# Shaping a nanobody against 3-phosphoglycerate kinase

The target is 3-phosphoglycerate kinase from Pseudomonadaceae, and the sequence used may cover only one domain. The site lies mainly on β-strands, where polar and hydrophobic side chains sit together. All structures and binding outcomes here are computed predictions, with no affinity measurements behind them.

Target sequence: MNTNKMLCLAFAALPLSAQAFPIELEKTLNGAEVSASTQEVDFNMGAVQLVNYGQKAAECTAVFRNGPESPRTRKVTLQPGKDALLTGRFTAQVIKMRIKVTCKPV

Starting nanobody: QVQLVESGGGLVRTGGSLRLSCAASGSLSRLNVMKWYRQAPGLQREWIATIMINGGVVYASSVEGRFTGSRENEETVYLYLNNLEPEDTAVYYCEVTDYARGRSYWGQGTQVTVSS

Here is the predicted structure of the unmutated complex.
């Protein structure tokens, strides 16, 4: 009497999308007028772009962390209106990168 | 070899608006920053905006709130000039720094003239 009700769930093959790892940015600017923005560059590499929009030079340090790997530290002094791209590359796959930017006016 | 070309300048009345474009003639890496400058006669070149890799924009205080930058793609950015005043009269330049190539390029500029 009853027809076969075998429900075939169609598995839509979802494309594996390239996923950028999240970057957690912490800023301590100490009055420096610096804008910071992050970007994944590669599976094991992140970047922070800094722009000095103020009227004084700013000295900035960026510390990149990937779990237990040794941190990568970069330092730059930015004159007014100048920008820099600072990068941190690790050996292991990055699941979540943490970047701390500390600046001070000089 | 990359060339930048600014366009969209012209003569406008006080309170008017313009859209400037800066386009590269060749490929740029996605790790580039484009900046807008202007230079009025007899004055030093003034930085006015930086369009970041991710499309965010940082402005100089002199233009904040009146000018808006945007990025269309790796090779093209815009600068919208609103509420123009005679003091905004200048040649407007773009510069790109391609961080992957370690090189910068400048455009030839586009004239903006604001009349009373």
């Amino acid at each position: 009497m009853n027809t076969n009700k075998m429900l075939c769930l169609a598995f839509a093959a979802l494309p594996l999308s390239a996923q950028a790892f999240p970057i957690e940015l912490e800023k301590t600017l100490n009055g420096a007028e610096v804008s910071a923005s992050t970007q994944e560059v590669d599976f094991n590499m992140g970047a922070v772009q800094l722009v000095n929009y103020g009227q004084k030079a700013a000295e900035c340090t960026a510390v990149f962390r990937n779990g237990p790997e040794s941190p990568r530290t970069r330092k730059v002094t930015l004159q007014p209106g100048k920008d820099a791209l600072l990068t941190g590359r690790f050996t292991a796959q990055v699941i979540k990168m943490r970047i701390k930017v500390t600046c001070k006016p000089v | 070899q990359v060339q930048l070309v600014e366009s969209g300048g012209g003569l406008v009345r006080t309170g008017g608006s313009l859209r400037l474009s800066c386009a590269a003639s060749g490929s740029l890496s996605r790790l580039n920053v484009m900046k807008w400058y202007r230079q009025a006669p007899g004055l030093q070149r003034e930085w006015i905006a930086t369009i970041m890799i991710n499309g965010g924009v940082v402005y100089a205080s002199s233009v904040e709130g009146r000018f808006t930058g945007s990025r269309e793609n790796e090779e093209t950015v815009y600068l919208y000039l609103n509420n123009l005043e005679p003091e905004d009269t200048a040649v407007y330049y773009c510069e790109v720094t391609d961080y992957a190539r370690g090189r910068s390029y400048w455009g030839q500029g586009t004239q903006v003239t604001v009349s009373s």

Residues are numbered sequentially along each chain, without an antibody numbering scheme. The starting nanobody lays CDR2 across the target's S37, Q49 and V51, while its framework W47 rests on the target's Y53 and G81. Each design is compared with the reference, the best design so far.

## 1. V33→K

Per the model, V33→K probably impairs recognition of the target severely. The CDR1 valine only grazes the target's Q49 and D83. Lysine might pair with that aspartate, but no reliable complex emerges, perhaps because a long, charged side chain cannot fit here.

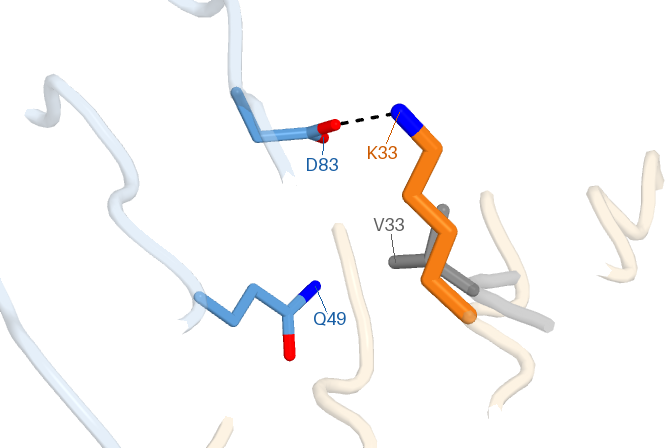
V33→K beside the target's Q49 and D83, with the old side chain gray, the new one orange and target residues blue. Each close-up shows one of several predicted models, with close polar atoms joined by dashes; only those that persist from model to model count as bonds in the text.

## 2. M52→Y

The M52→Y variant is predicted to bind far more weakly than the reference. The CDR2 methionine lies against the target's S37, Q49 and V51, whereas the variant has no dependable placement. A rigid ring is probably too bulky for this space.

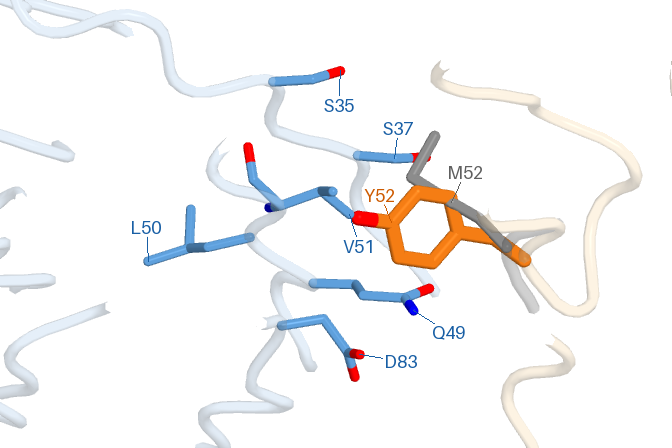
M52→Y, laid onto the earlier pose, near the target's S37, Q49 and V51.

## 3. L31→F, I53→K and Y99→A

With L31→F, I53→K and Y99→A, predicted affinity falls steeply. In the reference, L31 brushes the target's V41, I53 fits against its Q39, Q49 and L85, and Y99 of CDR3 hydrogen-bonds to its D83. The variant gives no convincing complex, and the blame cannot be divided among the replacements.

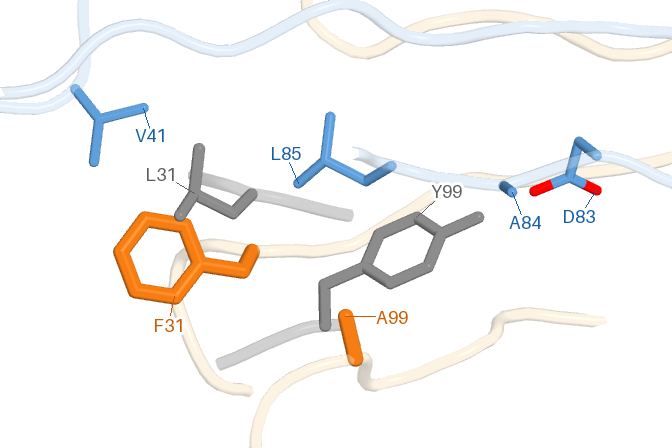
Y99→A and L31→F, laid onto the earlier pose, near the target's V41, D83 and L85.

## 4. K35→Y and Y99→V

K35→Y and Y99→V yield a much looser binder in the model. They remove both the lysine's salt bridge and the tyrosine's hydrogen bond to the target's D83. Leaving this carboxylate without its partners may explain why no trustworthy pose is found.

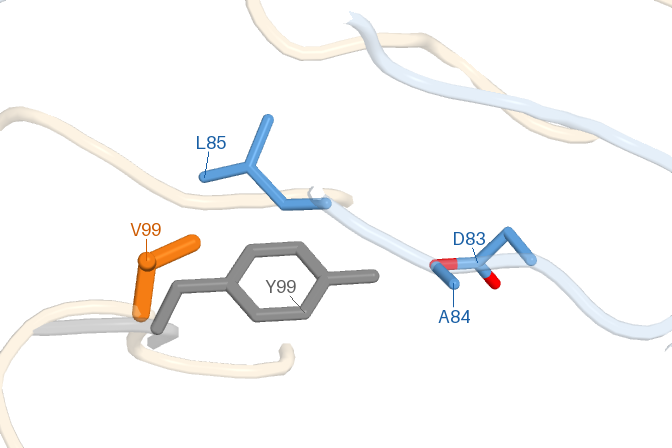
Y99→V, laid onto the earlier pose, near the target's D83, A84 and L85.

## 5. T50→L

The model suggests that T50→L impairs recognition. The CDR2 threonine contacts the target's V51, and leucine reaches D83 as well. However, the binder's I53 loses the target's L85 and its V58 loses the target's S35, as though the larger side chain displaces the loop.

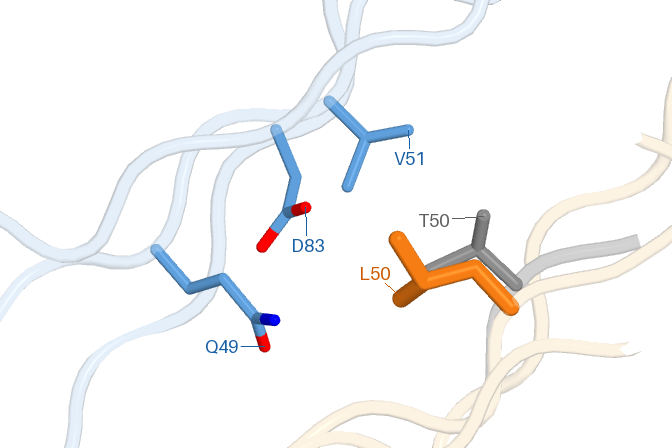
T50→L beside the target's Q49, V51 and D83.

## 6. Y99→F

The Y99→F variant is expected to be a far weaker binder. Phenylalanine still rests on the target's L85 but loses A84 and cannot hydrogen-bond to D83. A new contact between the binder's W47 and the target's V51 does not compensate. Since the side chains differ only by a hydroxyl, that group appears important.

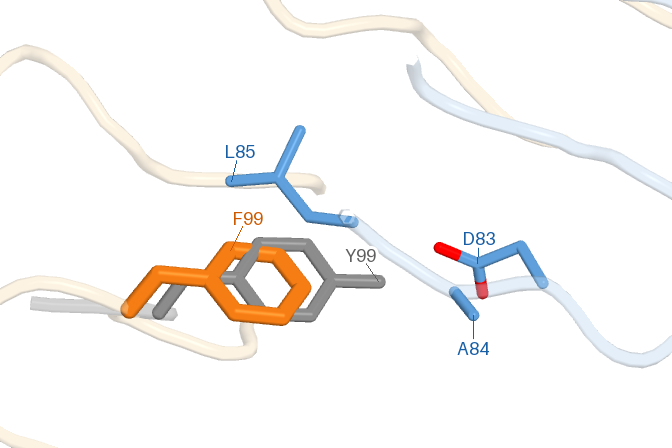
Y99→F beside the target's D83, A84 and L85.

## 7. T50→D

When T50→D is introduced, computed affinity drops sharply, and no reliable pose remains. Aspartate would put a negative charge against the target's hydrophobic V51 and near its acidic D83. Together with the leucine result, this suggests that the position suits a small, uncharged residue.

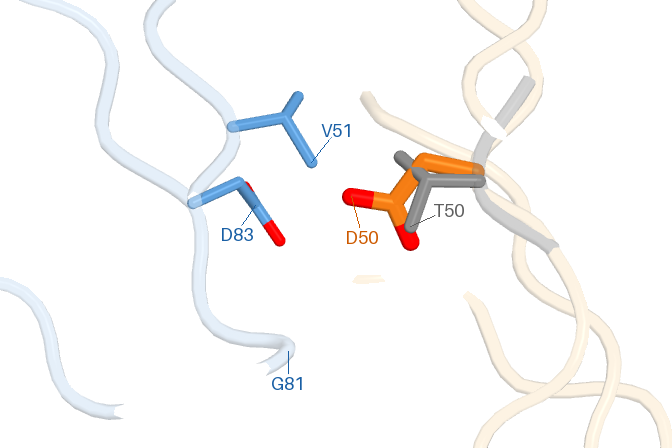
T50→D, laid onto the earlier pose, near the target's V51, G81 and D83.

## 8. R30→W and Y99→S

R30→W and Y99→S produce a much looser predicted binder, with no well-defined complex. The CDR1 arginine normally hydrogen-bonds to the backbone of the target's E40. Serine at 99 keeps a hydroxyl but is probably too short to reach the target's D83.

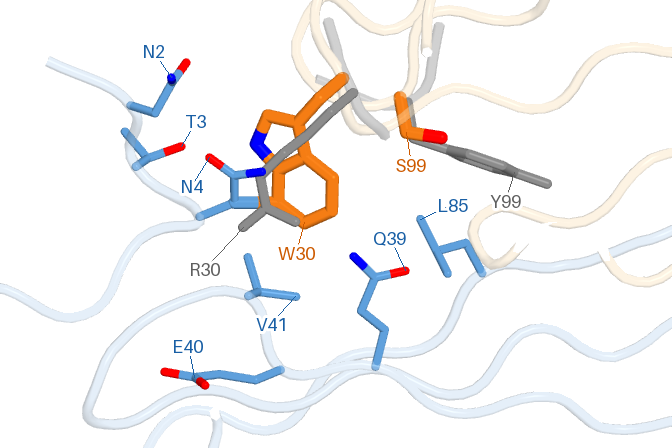
R30→W and Y99→S with the target's Q39, E40, V41 and L85.

## 9. R30→K and Y99→S

Per the model, R30→K with Y99→S probably harms recognition greatly. Lysine preserves the charge at 30, yet the pose is again uncertain. Suspicion falls on the shared loss of Y99, although neither replacement is tested alone.

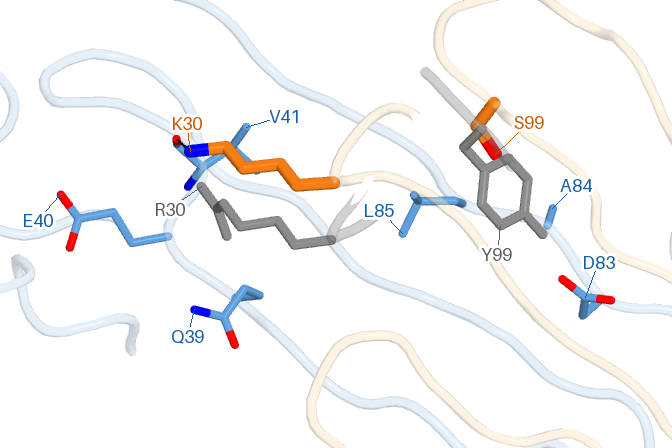
R30→K and Y99→S with the target's E40, D83 and L85.

## 10. N54→P

The N54→P variant is predicted to bind more weakly than the reference. The CDR2 asparagine hydrogen-bonds to the target's S37, whereas proline has no polar side chain and only skims S37, T38 and Q39. New packing of the binder's R30 and W47 on the target's V41 and V51, respectively, apparently falls short of making up the loss.

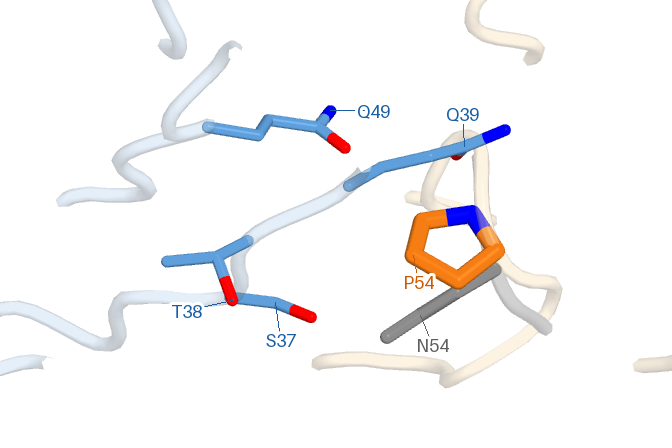
N54→P beside the target's S37, T38 and Q39.

## 11. M52→G and G56→K

With M52→G and G56→K in CDR2, predicted affinity rises greatly. Glycine gives up the methionine's packing, and lysine lightly touches the target's S35, A36 and S37, where position 56 had no lasting contact. The binder's R30, L31 and W47 gain packing on the target's V41, L85 and V51, respectively, while its N54 loses the bond to S37.

The binder may settle differently, but these contacts do not readily explain so large a gain. Both replacements enter the new reference.

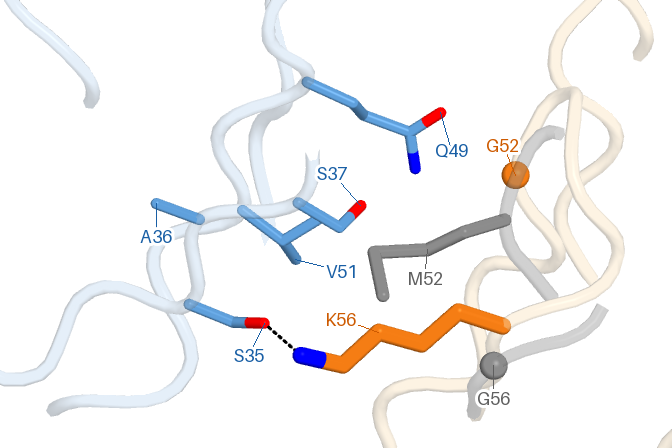
M52→G and G56→K with the target's S35, A36, S37, Q49 and V51.

## 12. R30→G and K56→D

R30→G and K56→D yield a far looser binder in the model. Glycine forfeits the arginine's packing and hydrogen bond, both now at the target's V41. Aspartate reverses the charge at 56 and merely brushes the target's S37. The binder's Y99 also loses a bond to the backbone of the target's D83. Either replacement could be responsible.

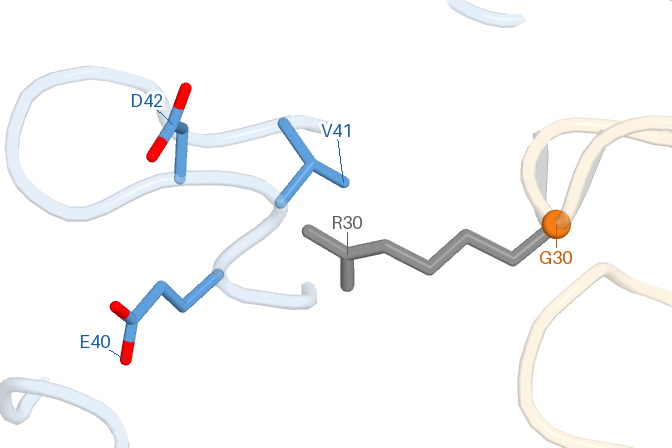
R30→G beside the target's E40, V41 and D42.

## 13. L31→V, N54→D and Y99→W

The model indicates that L31→V, N54→D and Y99→W severely impair recognition, leaving no credible pose. Valine shortens a side chain lying on the target's V41 and L85, aspartate adds charge near its S37, and tryptophan removes the hydroxyl serving its D83. The last fits the phenylalanine result but is not isolated here.

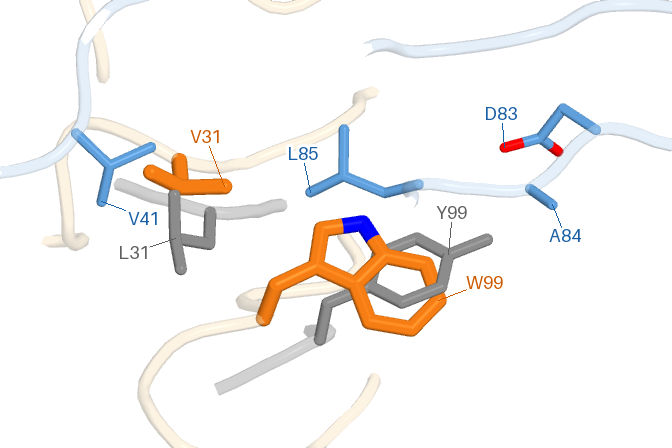
Y99→W and L31→V with the target's V41, D83 and L85.

## 14. G52→E and N54→D

The variant with G52→E and N54→D is expected to bind far more weakly. Both original residues touch the target only lightly, and the variant has no dependable placement. Glutamate may be costly to bury by the target's Q49 and V51, or the neighboring acids may repel each other.

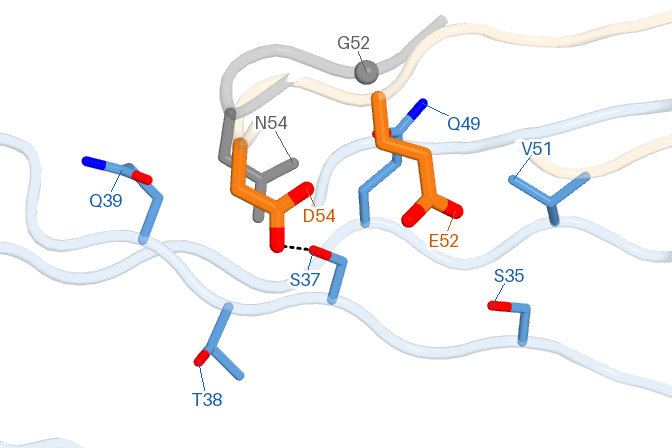
G52→E and N54→D with the target's S37, Q39, Q49 and V51.

## 15. R30→P and Y99→H

After R30→P and Y99→H, computed affinity falls steeply. Proline loses hold of the target's V41. Histidine keeps packing on the target's L85 but makes no hydrogen bond to D83, from which the binder's T50 also withdraws. A polar ring seems an inadequate substitute for tyrosine, though proline may share the blame.

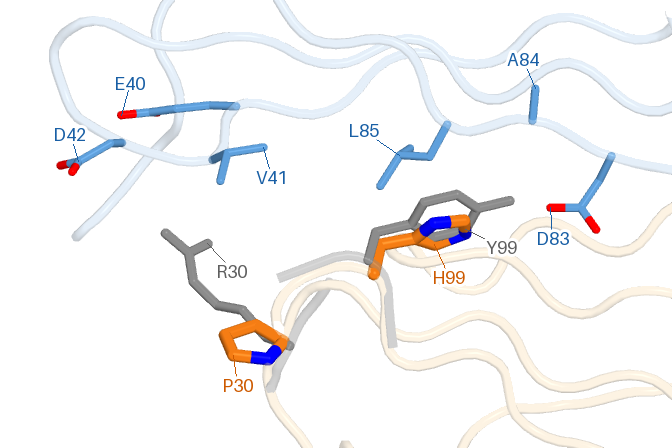
Y99→H and R30→P with the target's V41, D83 and L85.

## 16. V33→T, G52→M and R101→L

V33→T, G52→M and R101→L yield a tighter predicted binder. Threonine is about the size of valine but adds a hydrogen bond to the target's Q49. The restored methionine packs on the target's Q49 and V51, and the binder's I53 also gains packing on Q49. Position 101 in CDR3 makes no persistent contact either way.

Better engagement of Q49 plausibly outweighs the loss of the packing that the binder's R30, L31 and W47 gained in design 11. All three replacements enter the reference, with no single one credited.

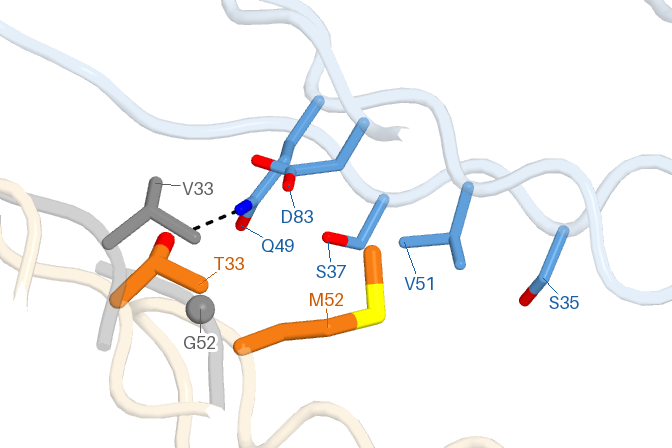
G52→M and V33→T with the target's Q49, V51 and D83.

## 17. N54→D

Per the model, N54→D probably enhances recognition. The asparagine only grazes the target's S37 and Q39, while aspartate packs against S37 and hydrogen-bonds to it, as suits a carboxylate facing a hydroxyl. The binder's M52 extends to the target's S35 and A36, and its W47 regains the target's V51.

This design becomes the reference. The losses in designs 13 and 14 therefore probably reflect the accompanying replacements or the different background.

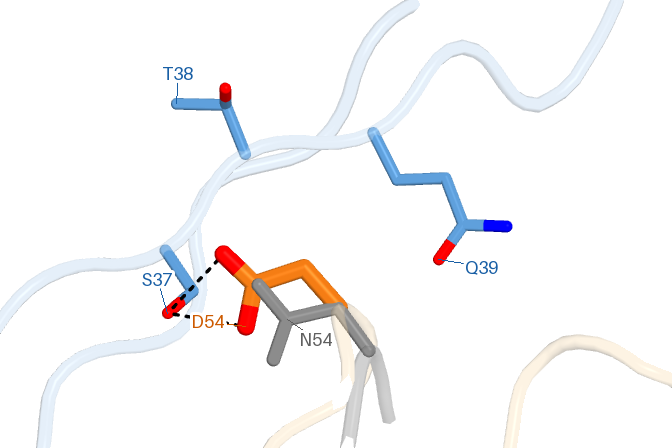
N54→D beside the target's S37, T38 and Q39.

## 18. L31→H, T33→S and Y99→M

The variant with L31→H, T33→S and Y99→M is predicted to be much weaker than the reference. Histidine trades the target's V41 for Q39 and a backbone bond to E40, and serine keeps the bond to the target's Q49. The binder's I53 gains a backbone bond to the target's Q39 but leaves L85. Methionine covers L85 without bonding to D83, a likely contributor to the decline.

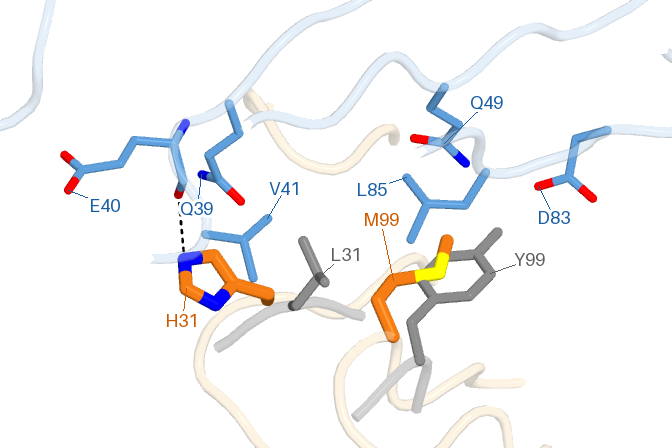
L31→H and Y99→M with the target's Q39, E40, V41, D83 and L85.

## What the target asks of a binder

Design 17 is the best overall. It carries V33→T, N54→D, G56→K and R101→L, and is predicted to bind far better than the starting nanobody, with a confidently modelled interface.

Final nanobody: QVQLVESGGGLVRTGGSLRLSCAASGSLSRLNTMKWYRQAPGLQREWIATIMIDGKVVYASSVEGRFTGSRENEETVYLYLNNLEPEDTAVYYCEVTDYALGRSYWGQGTQVTVSS

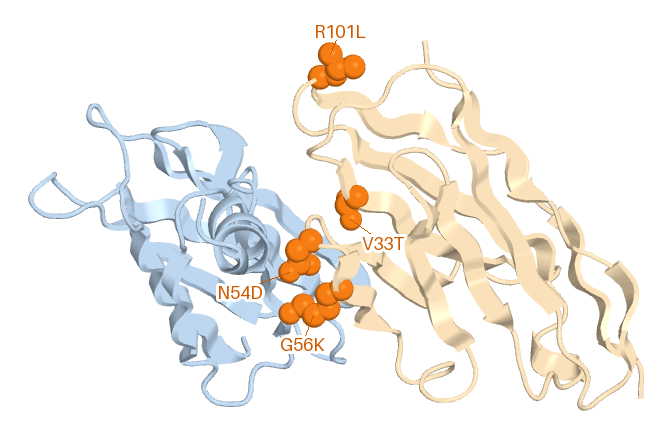
The final complex, with the target pale blue, the binder pale orange and side chains that differ from the start as orange spheres.

The predictions favor meeting the target's D83 with a lysine at 35 and a tyrosine at 99, whose ring also covers the target's L85. They favor hydrophobic packing from the binder's W47, M52 and V58 around the target's V51, and from its L31 and I53 on the target's V41 and L85, respectively. Polar partners complete the interface: T33 for the target's Q49, D54 for its S37, and K56 for its S35 and the backbone of A36.

Position 50 does best small and uncharged. The predictions discourage lysine at 33, a bulky ring at 52, proline at 54 and replacing Y99, whose loss accompanies a large predicted decline in every design that alters it.